# Nanobody substitutions against an ABC transporter Uup C-terminal domain-containing protein

Target, possibly one domain of the full protein: MHQNIDNEIRNTEQELMHLGSCTTKGLTDEEIAQQDERFFLAIEKLKWLKGRRDVRMNKTFNHEIVNNL

Starting nanobody, numbered sequentially like the target: QVQLQESGGGLVQAGGSLRLSCTTSGLTSSIQVLSWFRQAPGEEREFVGAIRINGRYADYADSVKGRFTISRDNAKNTFYLQMNSLKTEDTAVYYCAAMDIELLIRGEEDDYWGQGTQVTVSS

The predicted pose of the binder on its target:
Amino acid sequence: MHQNIDNEIRNTEQELMHLGSCTTKGLTDEEIAQQDERFFLAIEKLKWLKGRRDVRMNKTFNHEIVNNL
Amino acid sequence: QVQLQESGGGLVQAGGSLRLSCTTSGLTSSIQVLSWFRQAPGEEREFVGAIRINGRYADYADSVKGRFTISRDNAKNTFYLQMNSLKTEDTAVYYCAAMDIELLIRGEEDDYWGQGTQVTVSS
Repeated sequence: MHQNIDNEIRNTEQELMHLGSCTTKGLTDEEIAQQDERFFLAIEKLKWLKGRRDVRMNKTFNHEIVNNL
Repeated sequence: QVQLQESGGGLVQAGGSLRLSCTTSGLTSSIQVLSWFRQAPGEEREFVGAIRINGRYADYADSVKGRFTISRDNAKNTFYLQMNSLKTEDTAVYYCAAMDIELLIRGEEDDYWGQGTQVTVSS
């Protein structure tokens, strides 16, 4: 529940790599489009998760600077 | 060695149509997305739409959905942005970009950019 952002990032990276390696051979245009949609959603999720992680890290860094001054 | 070159920009009246081209060369297997962005003077670069290199589904910004269409030729080295029902708000420099998913995962600069083509929509 907590601390899952790193695990979610890793899982999303694995999904993106998997989808990026999938062949379209033998798939219908609709099946290809479904893979494409999942691929774009994975990219957006990954960017959102990394942005959330970076904001958390920036808050911690700024807090430490203020407290030590 | 990755090269992207836009063409087809110009002056068009509101309500008109224009088709932009993005010619690609040197794409690697990890480059898997072709995107269109635009930038008006004094504004940040804005996502317009994207398609997977060998895909069927294109994703679009809400502001252009239903008016713009991304497609490609059968040789798969040229991608198009068909822009219909153009508005003055569509005036911008349009860029195509290619995304390397390995660089995205590593957290590195993951896009290759063209030089841009100007689209001006007059009222």

All structures and binding effects described here are computed predictions, not measurements.

Candidate 1. D59L+I105Y changes the binder's D59 in CDR2, which lies against target F40, and I105 in CDR3, which touches target E13, L16 and M17 and hydrogen-bonds through its backbone to K50. The variant shows poorer predicted binding than the starting design, which remains the baseline. The pose shifts, and although both new side chains keep the same packing partners, Y105 hydrogen-bonds to the target's M17 backbone instead of K50. This pair alone cannot show which substitution is responsible.

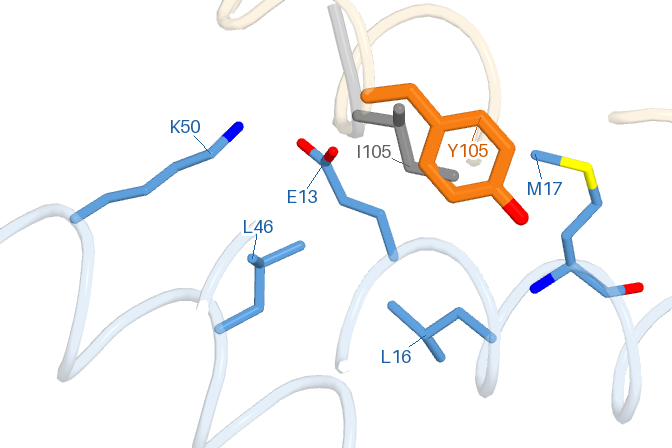
I105Y near target E13, L16, M17, L46 and K50, with the old side chain gray, the new one orange and target residues blue. These views use one predicted model apiece and draw its polar contacts as dashes; the text counts only contacts that most of the models share.

Candidate 2. R56K replaces a CDR2 arginine that touches target D29, I32 and A33, with a salt bridge to D29 and a backbone hydrogen bond to D36. Relative to the baseline, it makes the nanobody a roughly equivalent binder in the prediction, and is not kept. Lysine loses only the A33 contact, so either positive side chain seems to serve in this pose.

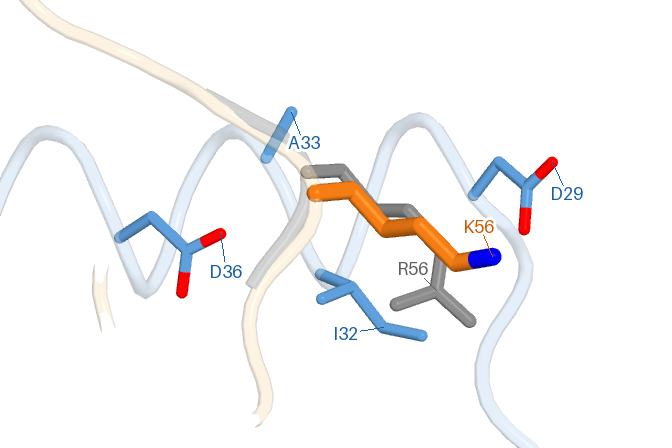
R56K with target D29, I32, A33 and D36.

Candidate 3. I105Y, now alone, replaces the isoleucine beside target E13, L16 and M17. When it is introduced into the baseline, predicted binding is weakened. Tyrosine keeps the old contacts and reaches target L46, but binder Q32 loses its hydrogen bond to target G20, and binder R56 and Y57 lose contact with A33 and F40, respectively. The larger ring may unsettle the fit elsewhere.

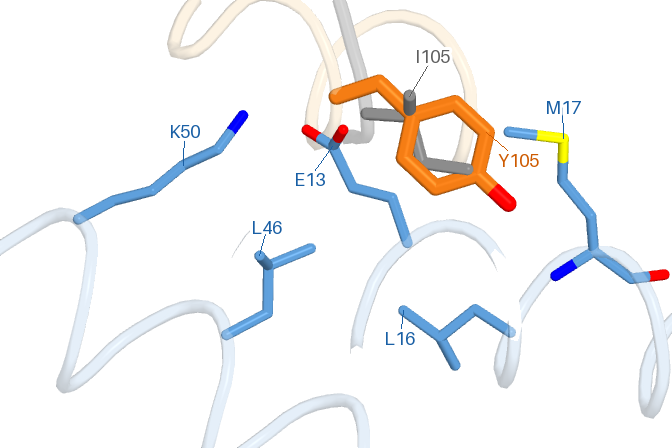
I105Y with target E13, L16, M17, L46 and K50.

Candidate 4. R52N shortens a CDR2 arginine that lies against target D36, F39 and F40, forming a salt bridge with D36 and a hydrogen bond to the L19 backbone. Given this substitution, the binder is expected to bind far worse. No reliable pose emerges. A short polar side chain plausibly covers the target's phenylalanines poorly.

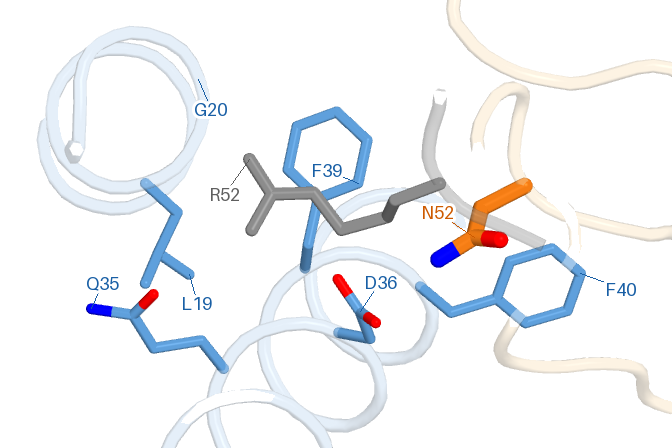
R52N with target L19, G20, Q35, D36, F39 and F40.

Candidate 5. R52L replaces the same arginine, with its polar links to target D36 and L19. The variant is predicted to bind better and becomes the baseline. Leucine gives up those links but still touches D36, F39 and F40. The pose shifts, moving binder Q32 from target G20 to F39 and bringing binder V33 onto I43. Nonpolar cover for the aromatic rings appears to matter more here than the salt bridge.

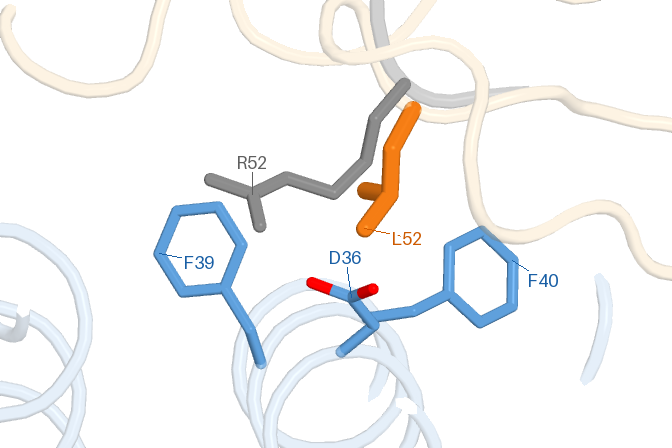
R52L with target D36, F39 and F40, the old binder overlaid on the new pose.

Candidate 6. L52M+D110E changes that leucine, which rests on target D36, F39 and F40, and the CDR3 aspartate that forms salt bridges with the target's K47 and R52. The variant shows much poorer predicted binding and is dropped. M52 keeps the same partners, while E110 pairs only with K47, and a salt bridge from binder E44 to target R53 disappears. Lost charge pairing or methionine's flexibility could contribute, but neither substitution is tested alone.

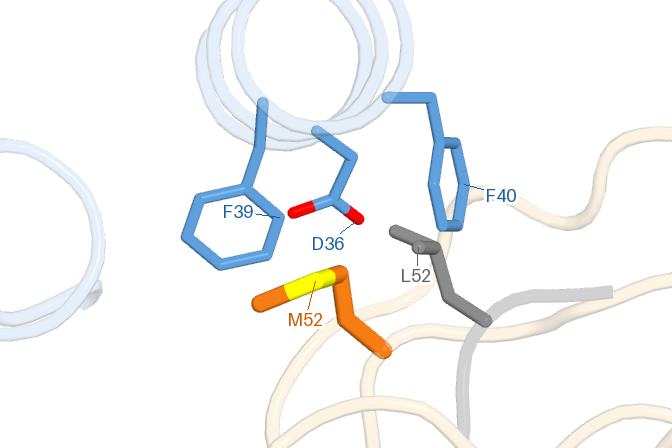
L52M with target D36, F39 and F40.

Candidate 7. G107D+D110Y changes CDR3's G107, whose backbone hydrogen-bonds to target R52, and D110, the partner of target K47 and R52. Relative to the baseline, the pair makes a better predicted binder, and both substitutions carry forward. D107 forms salt bridges with target K50 and R53, Y110 lies against K47, and binder I105 gains contact with L16, while several framework contacts are lost. The acid may be better placed at 107 for this basic stretch of helix, though the credit belongs to the pair.

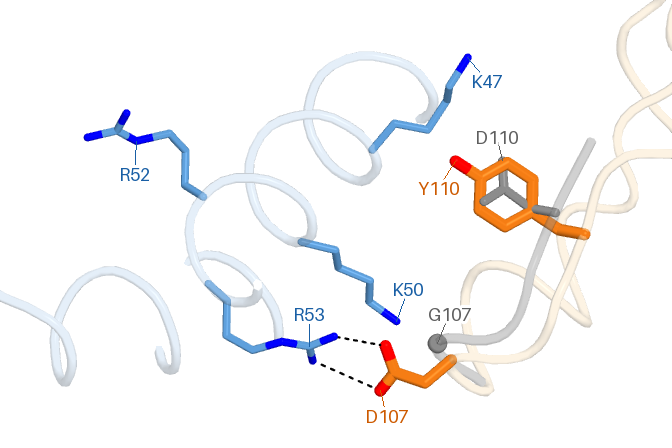
G107D+D110Y with target K47, K50, R52 and R53.

Candidate 8. A50V enlarges a CDR2 alanine that touches target F40. When it is introduced, predicted binding is greatly weakened. The variant has no dependable pose, which suggests there is too little room beside F40 for a branched side chain.

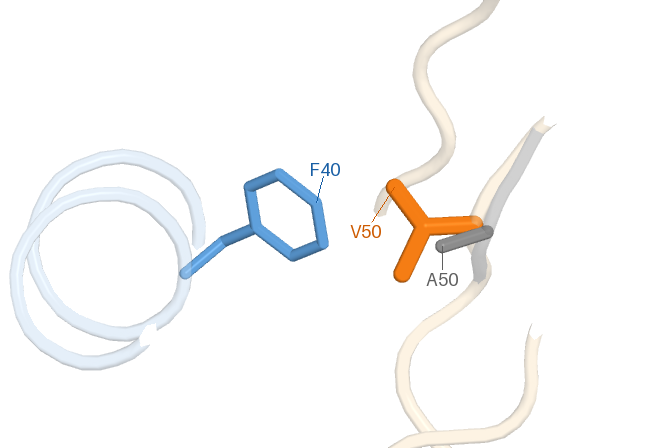
A50V with target F40, the variant overlaid on the earlier design's pose.

Candidate 9. Y57R+I105P replaces the CDR2 tyrosine against target D36, E37 and F40, and the CDR3 isoleucine that touches E13 and L16 and bonds through its backbone to K50. With both, the binder is expected to bind far worse. No trustworthy pose is found. Arginine removes an aromatic partner for F40 and proline constrains the loop backbone, so either could be the cause.

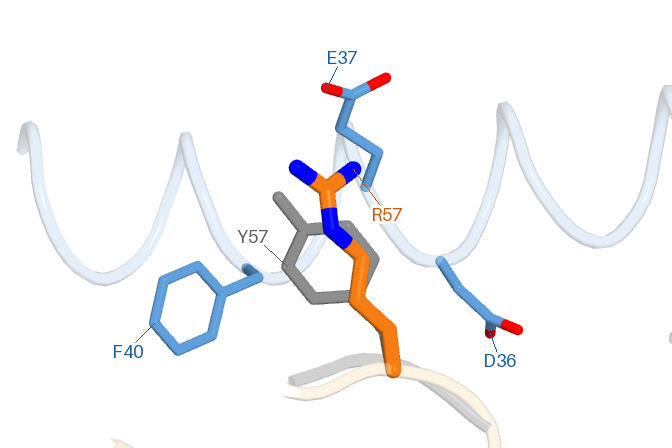
Y57R with target D36, E37 and F40, the variant overlaid on the earlier design's pose.

Candidate 10. L104Y changes a CDR3 leucine that sits against target L46 and K47, its backbone hydrogen-bonded to K50. The variant probably binds much worse, according to the prediction. Its placement on the target is uncertain, perhaps because a long, rigid ring cannot fit where leucine meets the helix.

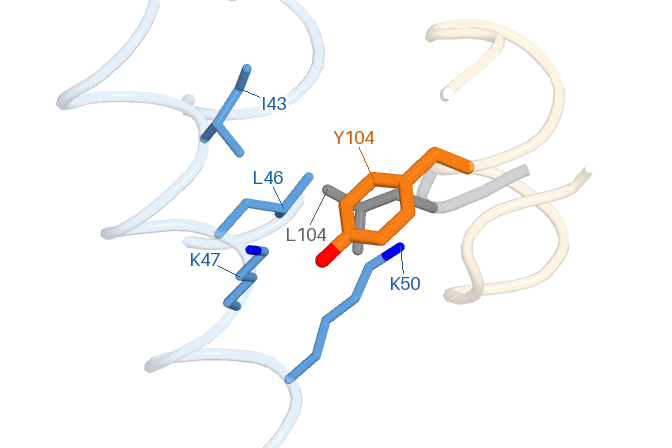
L104Y with target I43, L46, K47 and K50.

Candidate 11. Y57W+Y110M replaces the binder tyrosines that touch target D36, E37 and F40 (Y57) and K47 (Y110). The variant shows far poorer predicted binding. Both new residues keep the same partners, so the contacts do not explain the drop, and it cannot be assigned to either substitution.

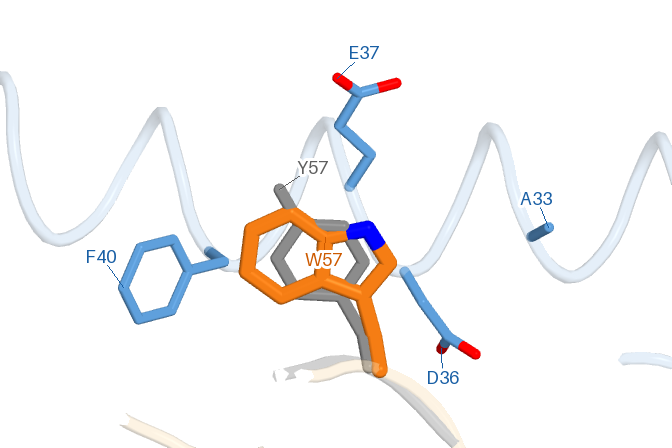
Y57W with target A33, D36, E37 and F40.

Candidate 12. R56K+I105T changes binder R56, which now touches target I32 and forms a salt bridge with D36, and I105, beside target E13 and L16. Relative to the baseline, the pair makes a much poorer predicted binder. No convincing pose results. Threonine's smaller, more polar side chain is the likelier cause, since R56K was tolerated earlier, but that was in a different pose.

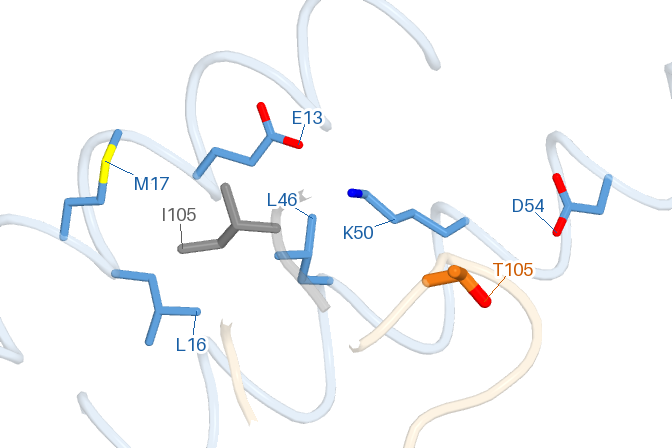
I105T with target E13, L16, M17, L46, K50 and D54, the variant overlaid on the earlier design's pose.

Candidate 13. V33I lengthens a CDR1 valine that contacts target I43. When it is introduced, predicted binding is essentially unchanged, and the baseline keeps valine. Isoleucine also reaches target F40, so there seems to be room for it but little to gain.

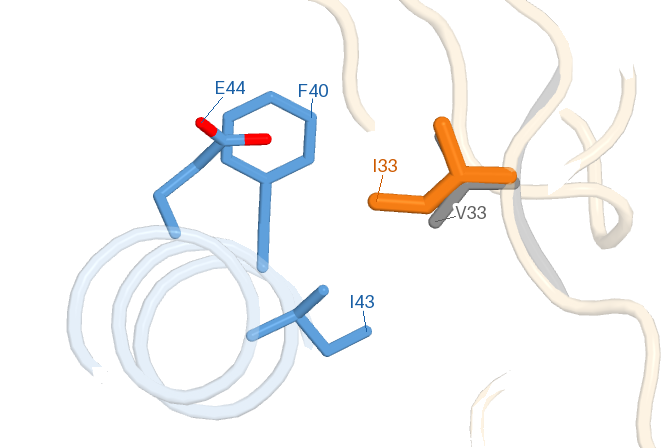
V33I with target F40, I43 and E44.

Candidate 14. Q32W replaces the CDR1 glutamine resting on target F39. Given this substitution, the binder is expected to bind worse. Tryptophan finds no partner beyond F39, and binder I105 loses contact with target L16. The bulky ring may nudge CDR3 out of place.

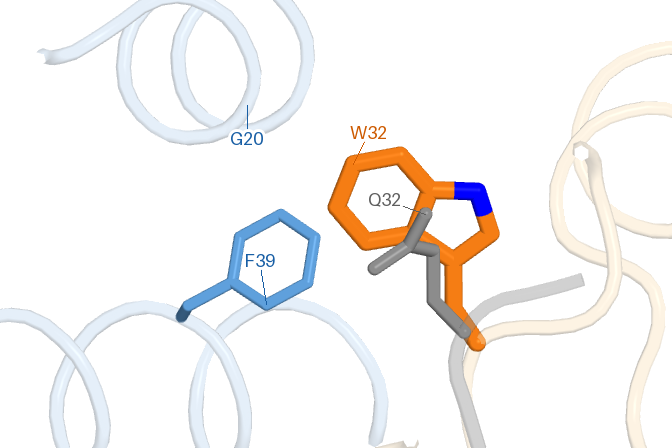
Q32W with target G20 and F39.

Candidate 15. I101F changes a CDR3 isoleucine lying among target L16, F39 and I43. The variant is predicted to bind better and becomes the baseline. Phenylalanine keeps these contacts and extends to target G20, although binder Y57 loses touch with D36. The ring likely fills space left open by the target's glycine in an otherwise nonpolar patch.

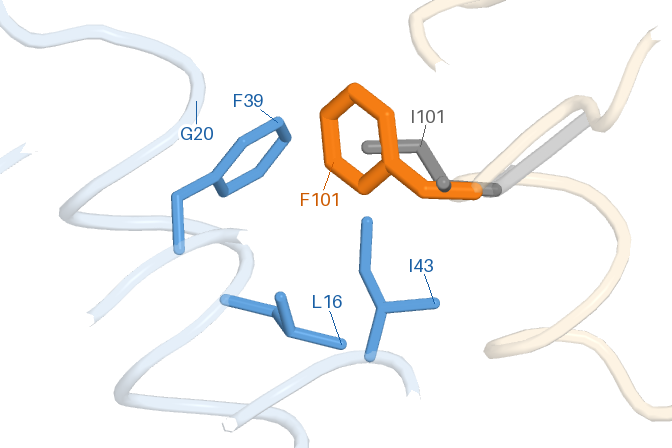
I101F with target L16, G20, F39 and I43.

Candidate 16. I105G removes the binder side chain that touches target E13 and L16. The variant shows far poorer predicted binding and is dropped. It settles into no reliable pose, plausibly because glycine both leaves L16 less covered and loosens the loop that bonds to K50.

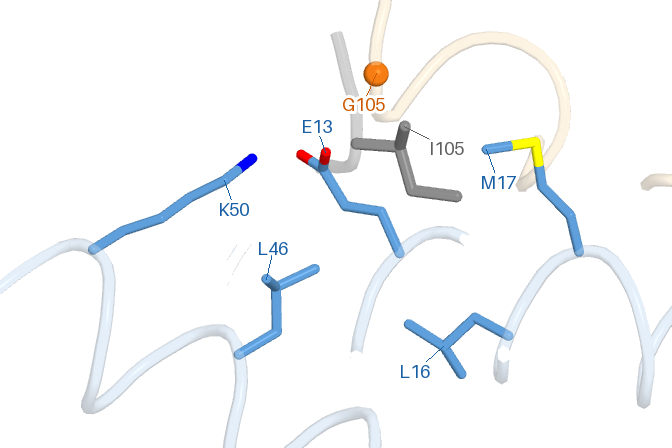
I105G with target E13, L16, M17, L46 and K50.

The best design is candidate 15, which carries R52L+I101F+G107D+D110Y. It is predicted to bind far better than the starting nanobody, with a confidently modelled interface.

Final sequence: QVQLQESGGGLVQAGGSLRLSCTTSGLTSSIQVLSWFRQAPGEEREFVGAILINGRYADYADSVKGRFTISRDNAKNTFYLQMNSLKTEDTAVYYCAAMDFELLIRDEEYDYWGQGTQVTVSS

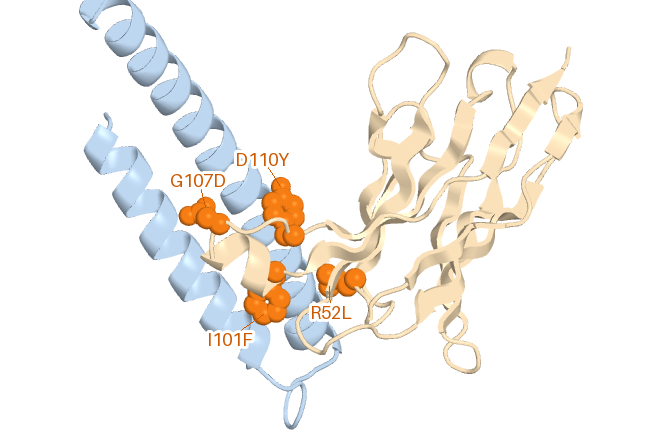
The final complex, with the target pale blue, the binder pale orange and side chains that differ from the start as orange spheres.

The predictions favor a binder that covers the target's nonpolar helical surface at L16, F39, F40, I43 and L46 with closely fitted side chains. In CDR2, that means a small alanine at 50 and leucine at 52, with Y57 retained beside target F40. In CDR3, it means phenylalanine at 101, leucine at 104 and isoleucine at 105, with the backbones of 104 and 105 bonded to target K50. At the edges, the favored design sets binder R56 against target D36, and uses D107 and Y110 together to meet target K47, K50 and R53.

The predictions disfavor valine at binder position 50, asparagine at 52, tryptophan at 32, tyrosine at 104, and both tyrosine and glycine at 105. Replacements for Y57 fare poorly too, but are seen only alongside other substitutions. Extra bulk on its own helps only at 101, where the target appears to have room for it.